# Designing a minibinder against an SMI1-KNR4 protein

The target is an SMI1-KNR4 cell-wall protein from Marininema mesophilum, possibly a single domain of it: MMKWKKMSTPISDEAMAEVEKQLGVKLPQDFVEWTQQFEGPESDHVWVDVNDEAQDVEGFLGPKSIIYDANLFFEDGDKKYREFGIAVPFAVDSIASKYFLFYPKGSESPSGIYFKSSDVDNSAVFDENGIRSELFISNTFQGFLDQLYHYDPFED

The starting design is a helical minibinder of 75 residues: MSEEEEEEYRERKYLFRVAAMYAFKKIKEKLGKDVSGRDNSEEYNRIAEVQARVVDMGITDLDEFAAKVLEILDE

The two are predicted to dock like this:
């Protein structure tokens, strides 16, 4: 079972509401409750598998960083992909890859949690039908947390 | 692409993630603070982008990777 590092000062309801307001989404309650209380795992070297490949989880974002990274998710050339919905990044790896909640256009609930590697553009995240299913990790934030594991590659 | 080439590619990607993880740890120690999460996106993104550049250089030795990242950050 993963142990979580508690925040010394919990994030306010107002800060979480500002994320929702700025991004035009309703955040899942399990995500809000966890994010307000916890900074991330107590231990280092946390991973999740995406499409059968291990990906590191370096850190979890606070509300200001969620807004910041969400505003950078789509580039000027991504006009067609913006039409599929809203991406809400909430966690990162060591090379600027993003773990994100994805909200299909017109939905107030996310369809799941997905991964975008920093070495690809959004044509590798979306196709003509929407977000690519091989990038799917979990239906829920709690499901994502339950898939996290510890592995220290430096003790081998 | 052959199966052998695909396996080598996956192994190199894994090694780069391990190297980046190691370098990030060294950077946090040098800065004396955890810059990888919460409301640190500007500092995180600057460091992570440098790490991505070093991945593109093909350096897989952990100490060499971290040294290169720190060198670029000091420019």
């Amino acid at each position: 079972m993963m142990k979580w590092k508690k925040m010394s000062t919990p994030i306010s309801d107002e800060a979480m509401a500002e994320v929702e307001k700025q991004l035009g989404v309703k955040l899942p309650q399990d995500f809000v409750e966890w994010t307000q209380q916890f900074e991330g795992p107590e231990s280092d070297h946390v991973w999740v598998d995406v499409n059968d490949e291990a990906q590191d989880v370096e850190g979890f974002l606070g509300p200001k960083s969620i807004i910041y990274d969400a505003n950078l998710f789509f580039e000027d050339g991504d006009k067609k992909y913006r039409e599929f919905g809203i991406a809400v990044p909430f966690a990162v790896d060591s090379i600027a890859s993003k773990y994100f909640l994805f909200y299909p256009k017109g939905s107030e609930s996310p369809s799941g949690i997905y991964f975008k590697s920093s070495d690809v553009d959004n044509s590798a995240v979306f196709d003509e039908n929407g977000i690519r299913s091989e990038l799917f990790i979990s239906n829920t934030f709690q499901g994502f947390l339950d898939q996290l594991y510890h592995y220290d590659p430096f003790e081998d | 692409m052959s199966e052998e080439e695909e396996e080598e590619y996956r192994e190199r990607k894994y090694l780069f993630r391990v190297a980046a993880m190691y370098a990030f740890k060294k950077i946090k120690e040098k800065l004396g603070k955890d810059v990888s999460g919460r409301d640190n996106s500007e500092e995180y993104n600057r460091i992570a982008e440098v790490q991505a550049r070093v991945v593109d250089m093909g350096i897989t030795d952990l100490d060499e990777f971290a040294a290169k990242v720190l060198e670029i950050l000091d420019e």

The binder's first helix lies across target W47, P153 and F154, beside the acidic E53, D56 and E58. Its following loop meets target F60, G62 and S65. Its second helix runs from target Y68 and D69 to the loop around V92 to K98.

All structures and effects here are predictions, and none rests on a binding measurement. Each variant is built on the current lead, the best design so far, which at first is the starting design. Changes always refer to binder residues.

## 1. M21->R + N45->F

Binder M21 rests against target H45, W47, D56, P153 and F154, while binder N45 hydrogen-bonds to target D69 and K98. Given these changes, the variant is expected to fall far short of the current lead in binding.

No reliable bound structure emerges, so new contacts cannot be described. Phenylalanine cannot make the side-chain hydrogen bonds of asparagine, which may contribute.

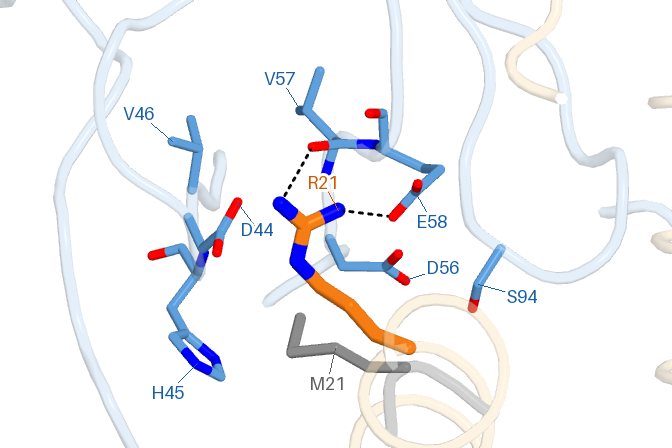
M21->R near target H45, D56 and E58, with the old side chain gray, the new one orange and target residues blue. These views use one predicted model apiece and draw its polar contacts as dashes; the discussion ignores those that don't recur across predictions.

## 2. D39->R + N45->L

Binder D39 touches target G62 and K64 and hydrogen-bonds to the backbone of K64 and S65; binder N45 bonds to target D69 and K98. Together, the changes make predicted binding weaker.

The arginine only grazes target S8 and E39, and the leucine settles against target L61 and V92. Both positions give up hydrogen bonds, and the new nonpolar contact apparently does not compensate.

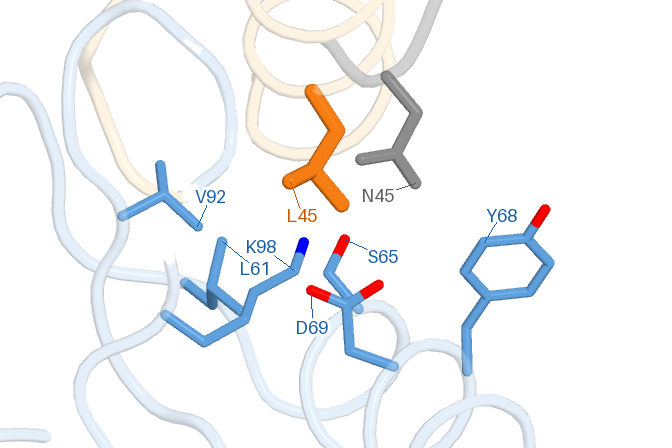
N45->L among target L61, D69, V92 and K98.

## 3. K28->F + N45->Y

Binder K28 forms a salt bridge with target E58, and binder N45 again starts with its bonds to target D69 and K98. If these changes were made, binding would probably be compromised.

The model finds no dependable placement for the binder. A large ring may fit poorly where a small amide links charged groups, but the loss of lysine could also matter.

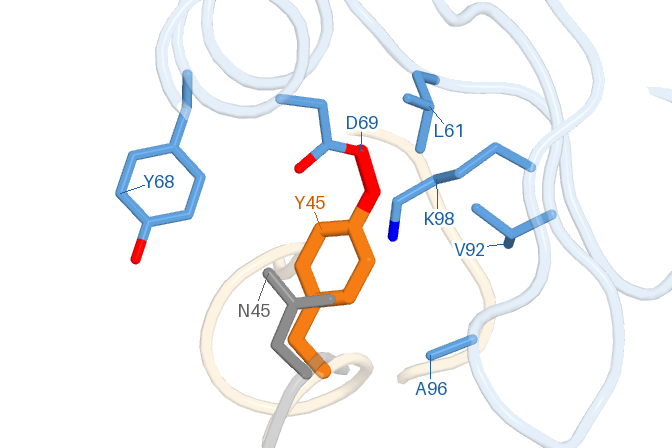
N45->Y near target Y68, D69 and K98.

## 4. K25->E

Binder K25, on the first helix, has no lasting contact with the target. The K25->E mutant should bind about as well as the current lead.

The glutamate hydrogen-bonds to target H45. At the edge of an interface, such a bond may gain little over bonding to water. The change is not kept.

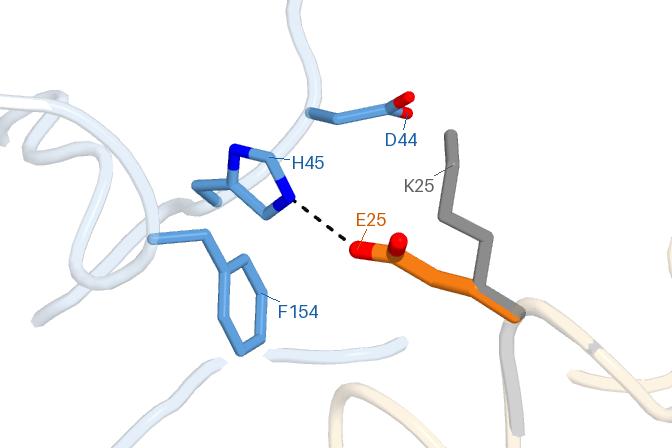
K25->E near target D44, H45 and F154.

## 5. M21->R + N40->S

Binder M21 sits in the patch around target W47 and F154, and binder N40 brushes target S65. If tested, this pair should come out behind the current lead.

The arginine touches target H45, forms salt bridges with D56 and E58 and bonds to the V57 backbone, but leaves W47, P153 and F154. Binder Y22 also loses target F154, while the serine still only brushes S65. The new charge pairs seem not to outweigh the combined costs.

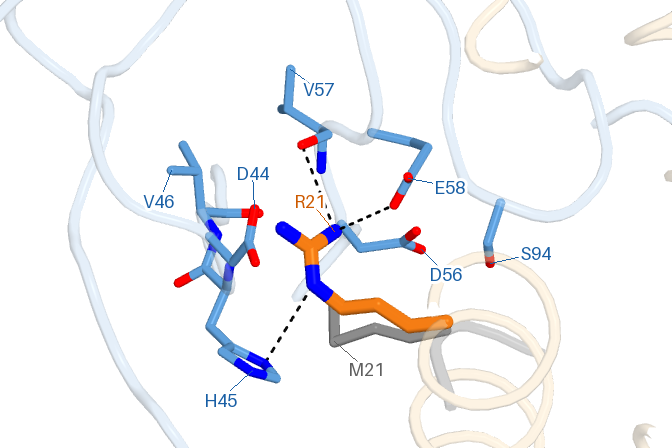
M21->R near target H45, D56, V57 and E58.

## 6. M21->R

Here the methionine that contacts target H45, W47, D56, P153 and F154 is replaced alone. Predicted binding by this variant resembles that of the current lead, which stays.

The arginine lies against target H45 and pairs with E58, while binder K28 loses its own bridge to E58. This looks like an even trade. It also suggests that the setbacks in variants 1 and 5 depend on the accompanying changes, alone or in combination with arginine.

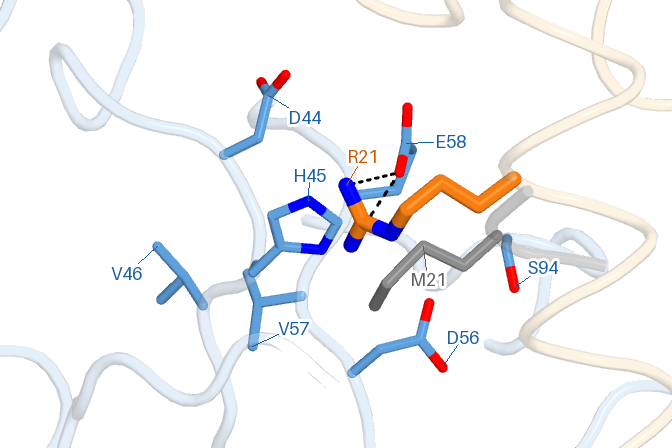
M21->R beside target H45, D56 and E58.

## 7. Y22->S

Binder Y22 leans on target F154. Given Y22->S, the variant is expected to bind less well than the current lead.

Serine still reaches F154, but the neighboring binder M21 loses both P153 and F154 of the target. The tyrosine ring probably helps hold this hydrophobic cluster together.

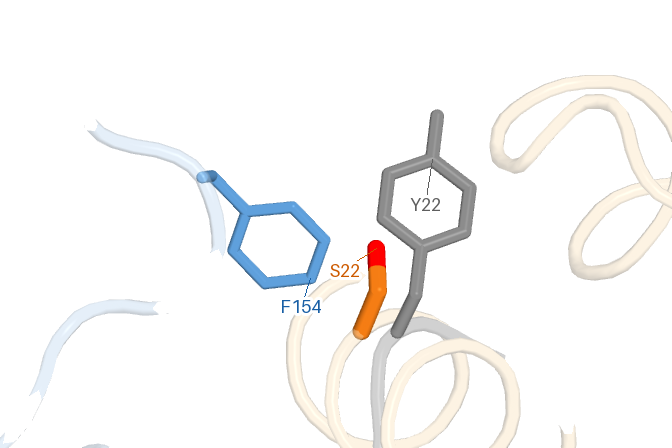
Y22->S beside target F154.

## 8. R38->V + S41->F

Binder R38 touches target E39 and G62, and hydrogen-bonds to S65 and to the backbone of T35, F38, F60 and G62. Binder S41 bonds to target S65 and touches Y68. The changes make little difference to predicted binding, and neither is kept.

The valine contacts target M7, E39 and G62, and the phenylalanine spreads over L61, S65, Y68 and D69. Added nonpolar contact may roughly offset the lost hydrogen bonds.

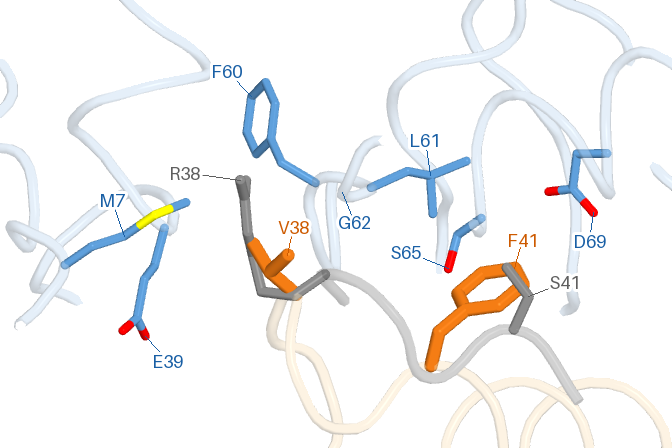
R38->V + S41->F near target M7, E39, L61, G62, S65 and D69.

## 9. Y22->S + R38->T

Binder Y22 contacts target F154, and binder R38 ties the loop to the target around F38 and G62. With these changes, binding would probably be impaired.

The threonine keeps main-chain bonds to target F60, G62 and S65 but loses arginine's other contacts. The serine still touches target F154, and binder M21 again loses P153 and F154. Since Y22->S alone does similar harm, it may be explanation enough.

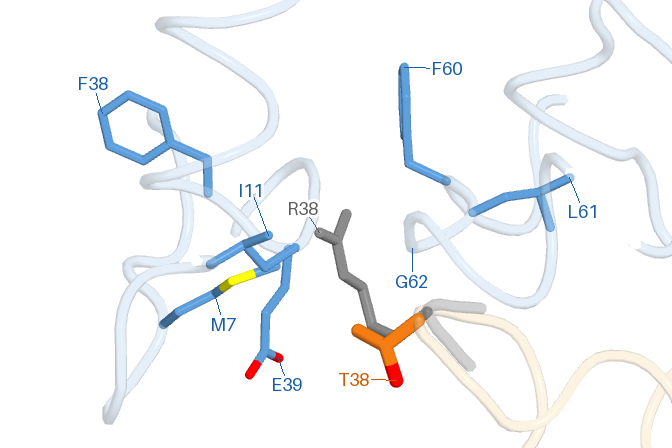
R38->T near target E39, F60 and G62.

## 10. K28->H + N40->Y

Binder K28 pairs with target E58, and binder N40 makes slight contact with target S65. This mutant should bind less avidly than the current lead.

Histidine, shorter and mostly uncharged, finds no stable partner. The tyrosine bonds to target S65 through its backbone, while binder D39 loses target G62. Either the missing salt bridge or a disturbed loop could be responsible.

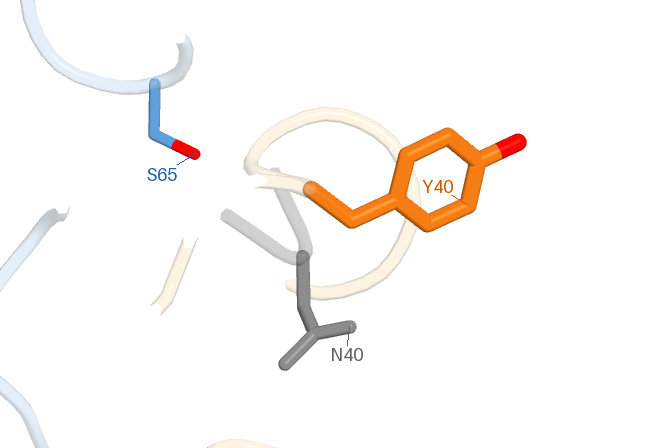
N40->Y beside target S65.

## 11. M21->I

Binder M21 spans target H45, W47, D56, P153 and F154. If M21->I is tested, it should come out ahead of the current lead.

Isoleucine keeps target W47, D56 and F154 and lets go of H45 and P153. The gain may come from fit: a compact, branched side chain suits the aromatic surface and has less flexibility to lose on binding. This variant becomes the current lead.

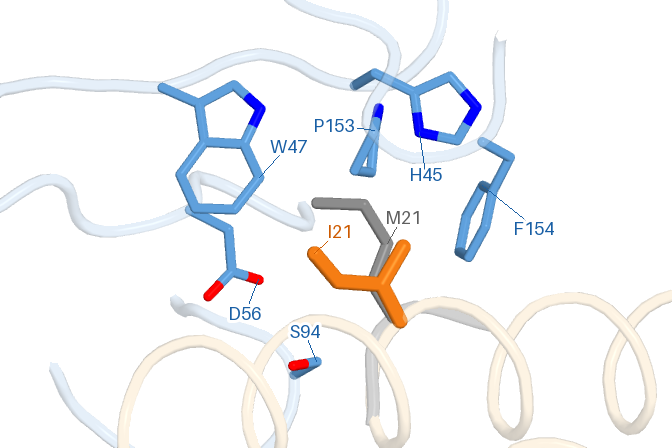
M21->I among target W47, D56 and F154.

## 12. I21->Q + A48->S

Binder I21 contacts target W47, D56 and F154, and binder A48 nestles against target I95 and A96. Predicted binding by this variant trails far behind that of the current lead.

The glutamine bonds to target H45 and still touches W47, but loses D56 and F154. The serine keeps alanine's partners. Both changes put polar groups against largely nonpolar surfaces, probably at a cost in shedding water, and their shares cannot be separated.

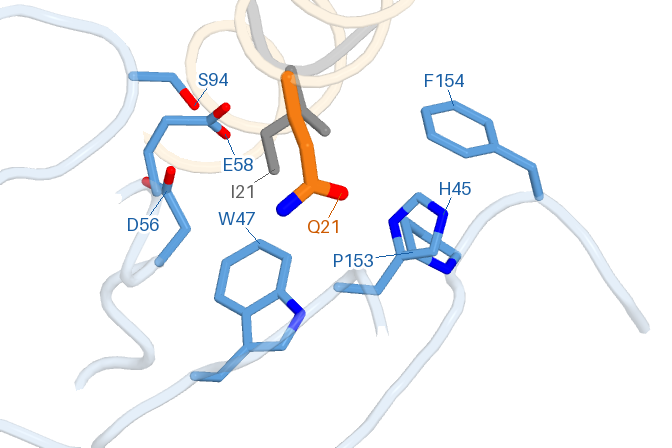
I21->Q near target H45, W47 and F154.

## 13. R17->K + N40->D

Binder R17 touches and hydrogen-bonds to target Q55. In the current lead, binder N40 bonds through its backbone to target S65. Given these changes, the variant is expected to surpass the current lead by a wide margin.

The lysine keeps Q55 and adds salt bridges to target D56 and D93. The aspartate keeps the bond to S65, and binder G37 gains one too, though binder R38 loses its bonds to target T35 and F38. Better charge pairing and a resettled loop are both plausible causes. Both changes enter the current lead.

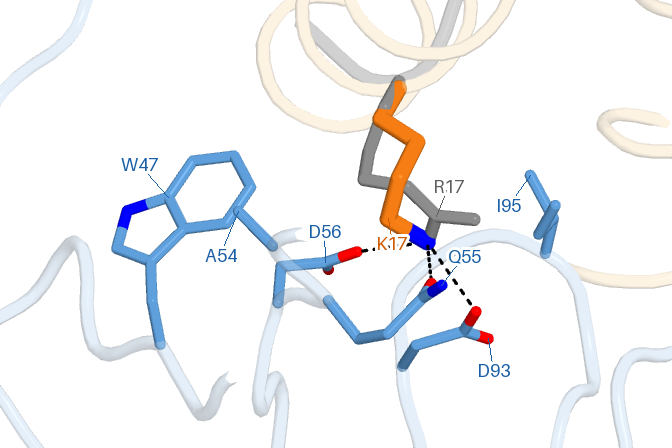
R17->K near target Q55, D56 and D93.

## 14. F24->M + K28->Y

Binder F24 lies against target E58, with which binder K28 forms a salt bridge. The changes leave predicted binding about the same, and neither is kept.

The methionine only skims target S94, and the tyrosine has no lasting partner. Elsewhere, binder Y9 and K13 gain hydrogen bonds to target D119 and S117, respectively. The contacts with E58 seem dispensable here, perhaps because others compensate.

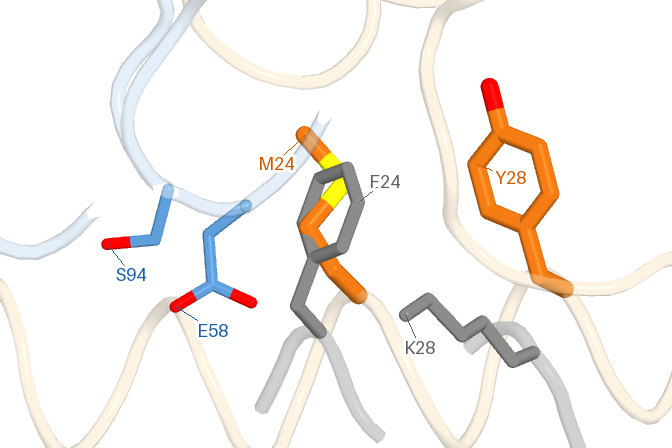
F24->M + K28->Y near target E58 and S94.

## 15. K13->R + A52->R

Binder K13 pairs with target E53, while binder A52 scarcely reaches target I95 and S118. If these changes were made, binding would probably improve.

Binder R13 bridges both E53 and D119 of the target, and binder R52 lies against target S118 and D119. Binder K17 shifts from target D56 toward E53 and the A54 backbone. Long, positive side chains appear to suit this acidic edge, though neither change is tested alone. Both pass into the current lead.

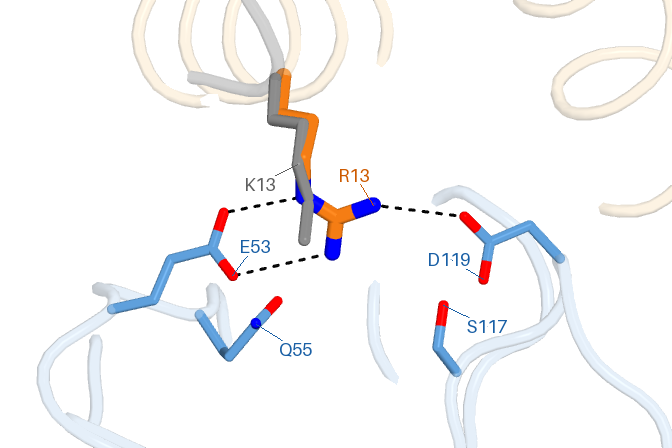
K13->R near target E53, S117 and D119.

## 16. A48->G

The methyl group of binder A48 sits against target I95 and A96. The A48->G mutant should bind far less avidly than the current lead.

Glycine hardly reaches either residue. Removing the methyl probably leaves a gap, and glycine also tends to destabilize helices. Even a very small side chain can matter greatly.

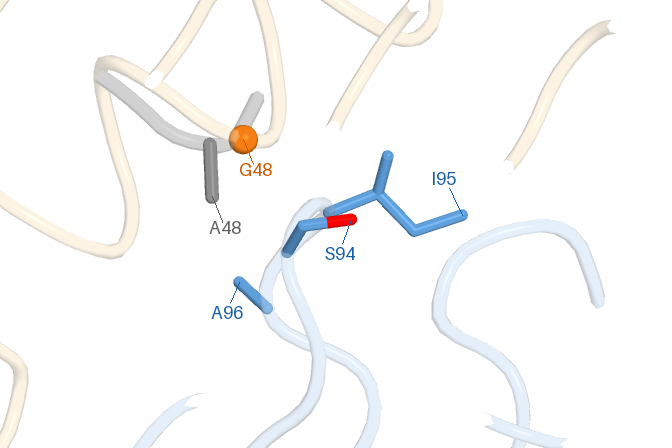
A48->G beside target S94, I95 and A96.

## 17. I21->E + E42->F

Binder I21 contacts target W47, D56 and F154, and binder E42 rests on target Y68. If tested, this pair should come out far behind the current lead.

The glutamate bonds to target H45 and S94 and still touches W47, but loses F154 and brings a negative charge close to D56. The phenylalanine keeps Y68. Repulsion and lost hydrophobic contact at position 21 are likely causes, although E42->F may contribute.

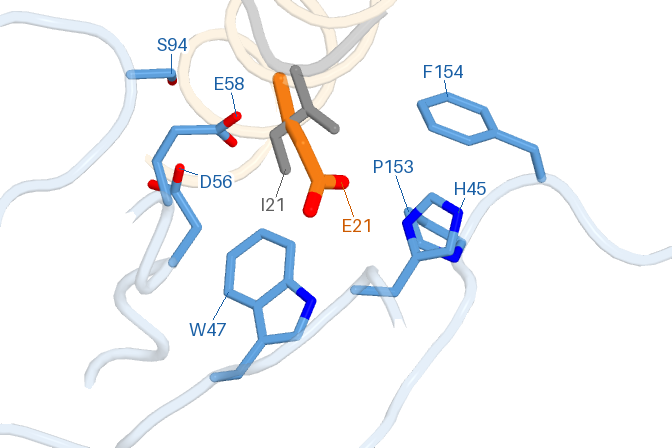
I21->E near target H45, W47, D56 and S94.

## 18. K17->R + L62->R

Binder K17 touches target W47, pairs with E53 and bonds to Q55 and the A54 backbone. Binder L62, on the third helix, touches target F154. Predicted binding by this variant is similar to that of the current lead, which stays.

Binder R17 keeps target W47 and Q55 and pairs with D56 and D93, while binder R62 still reaches F154. Either basic residue seems workable at position 17 in this setting, which cautions against crediting lysine alone for variant 13.

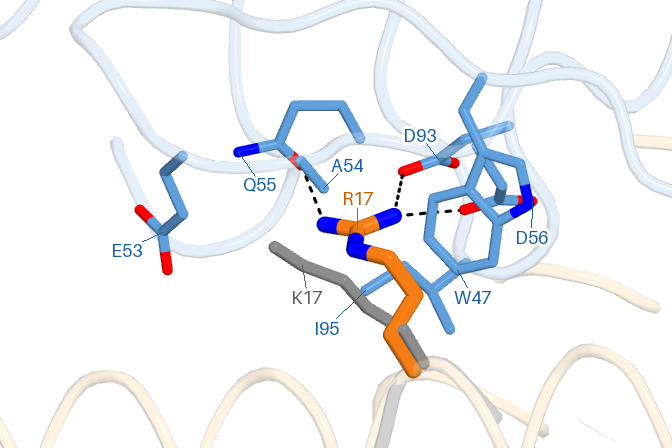
K17->R among target W47, E53, Q55, D56 and D93.

## 19. K25->R + R52->M

Binder K25 now lightly touches target H45 and F154, and binder R52 lies against target S118 and D119. Given these changes, the variant is expected to fall far short of the current lead.

The new arginine bonds to target H45. Methionine keeps S118 and D119 but offers no positive charge to that acidic spot, and binder K17 loses its bridge to target E53. Lost charge attraction is plausible, but the contacts do not fully explain so large a drop.

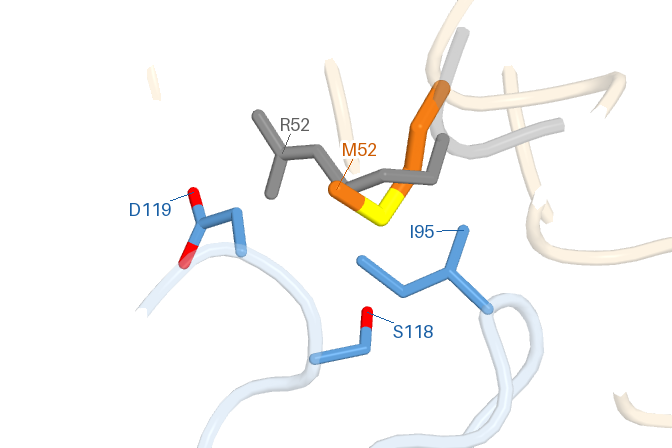
R52->M near target I95, S118 and D119.

## What this target wants from a binder

The best design overall is variant 15, which carries K13->R + R17->K + M21->I + N40->D + A52->R and is predicted to bind far better than the starting design.

Its sequence is: MSEEEEEEYRERRYLFKVAAIYAFKKIKEKLGKDVSGRDDSEEYNRIAEVQRRVVDMGITDLDEFAAKVLEILDE

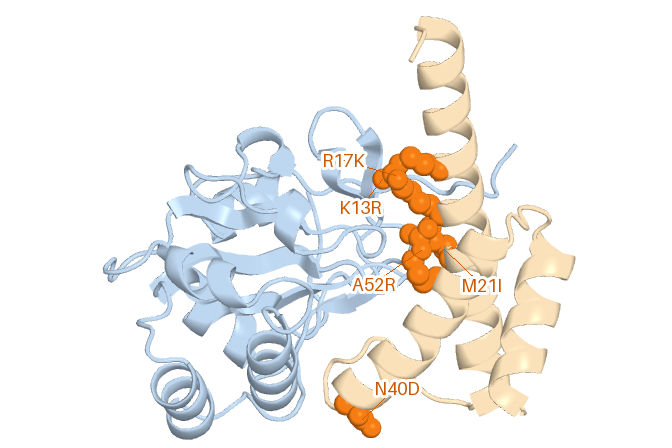
The final complex, with the target pale blue, the binder pale orange and side chains that differ from the start as orange spheres.

The predictions favor a compact hydrophobic residue, isoleucine among those tried, at binder position 21 against target W47 and F154. Binder Y14, V18, Y22 and L62 surround this patch, and the ring at 22 is worth keeping. A second nonpolar contact calls for alanine at binder position 48, against target I95 and A96, near binder Y44.

Around these contacts, the predictions favor positive side chains at binder positions 13, 17 and 52, facing the acidic region of target E53, D56, D93 and D119. They also favor keeping binder N45, bonded to target D69 and K98, and a loop whose backbone bonds to target G62 and S65, with aspartate at binder position 40. Much of this evidence comes from paired changes.

The clearest things to avoid are glycine at binder position 48 and serine at 22, each predicted to weaken binding alone. Glutamine or glutamate at 21, serine at 48, bulky replacements at 45 and methionine at 52 also appear unfavorable, though each is seen only alongside another change.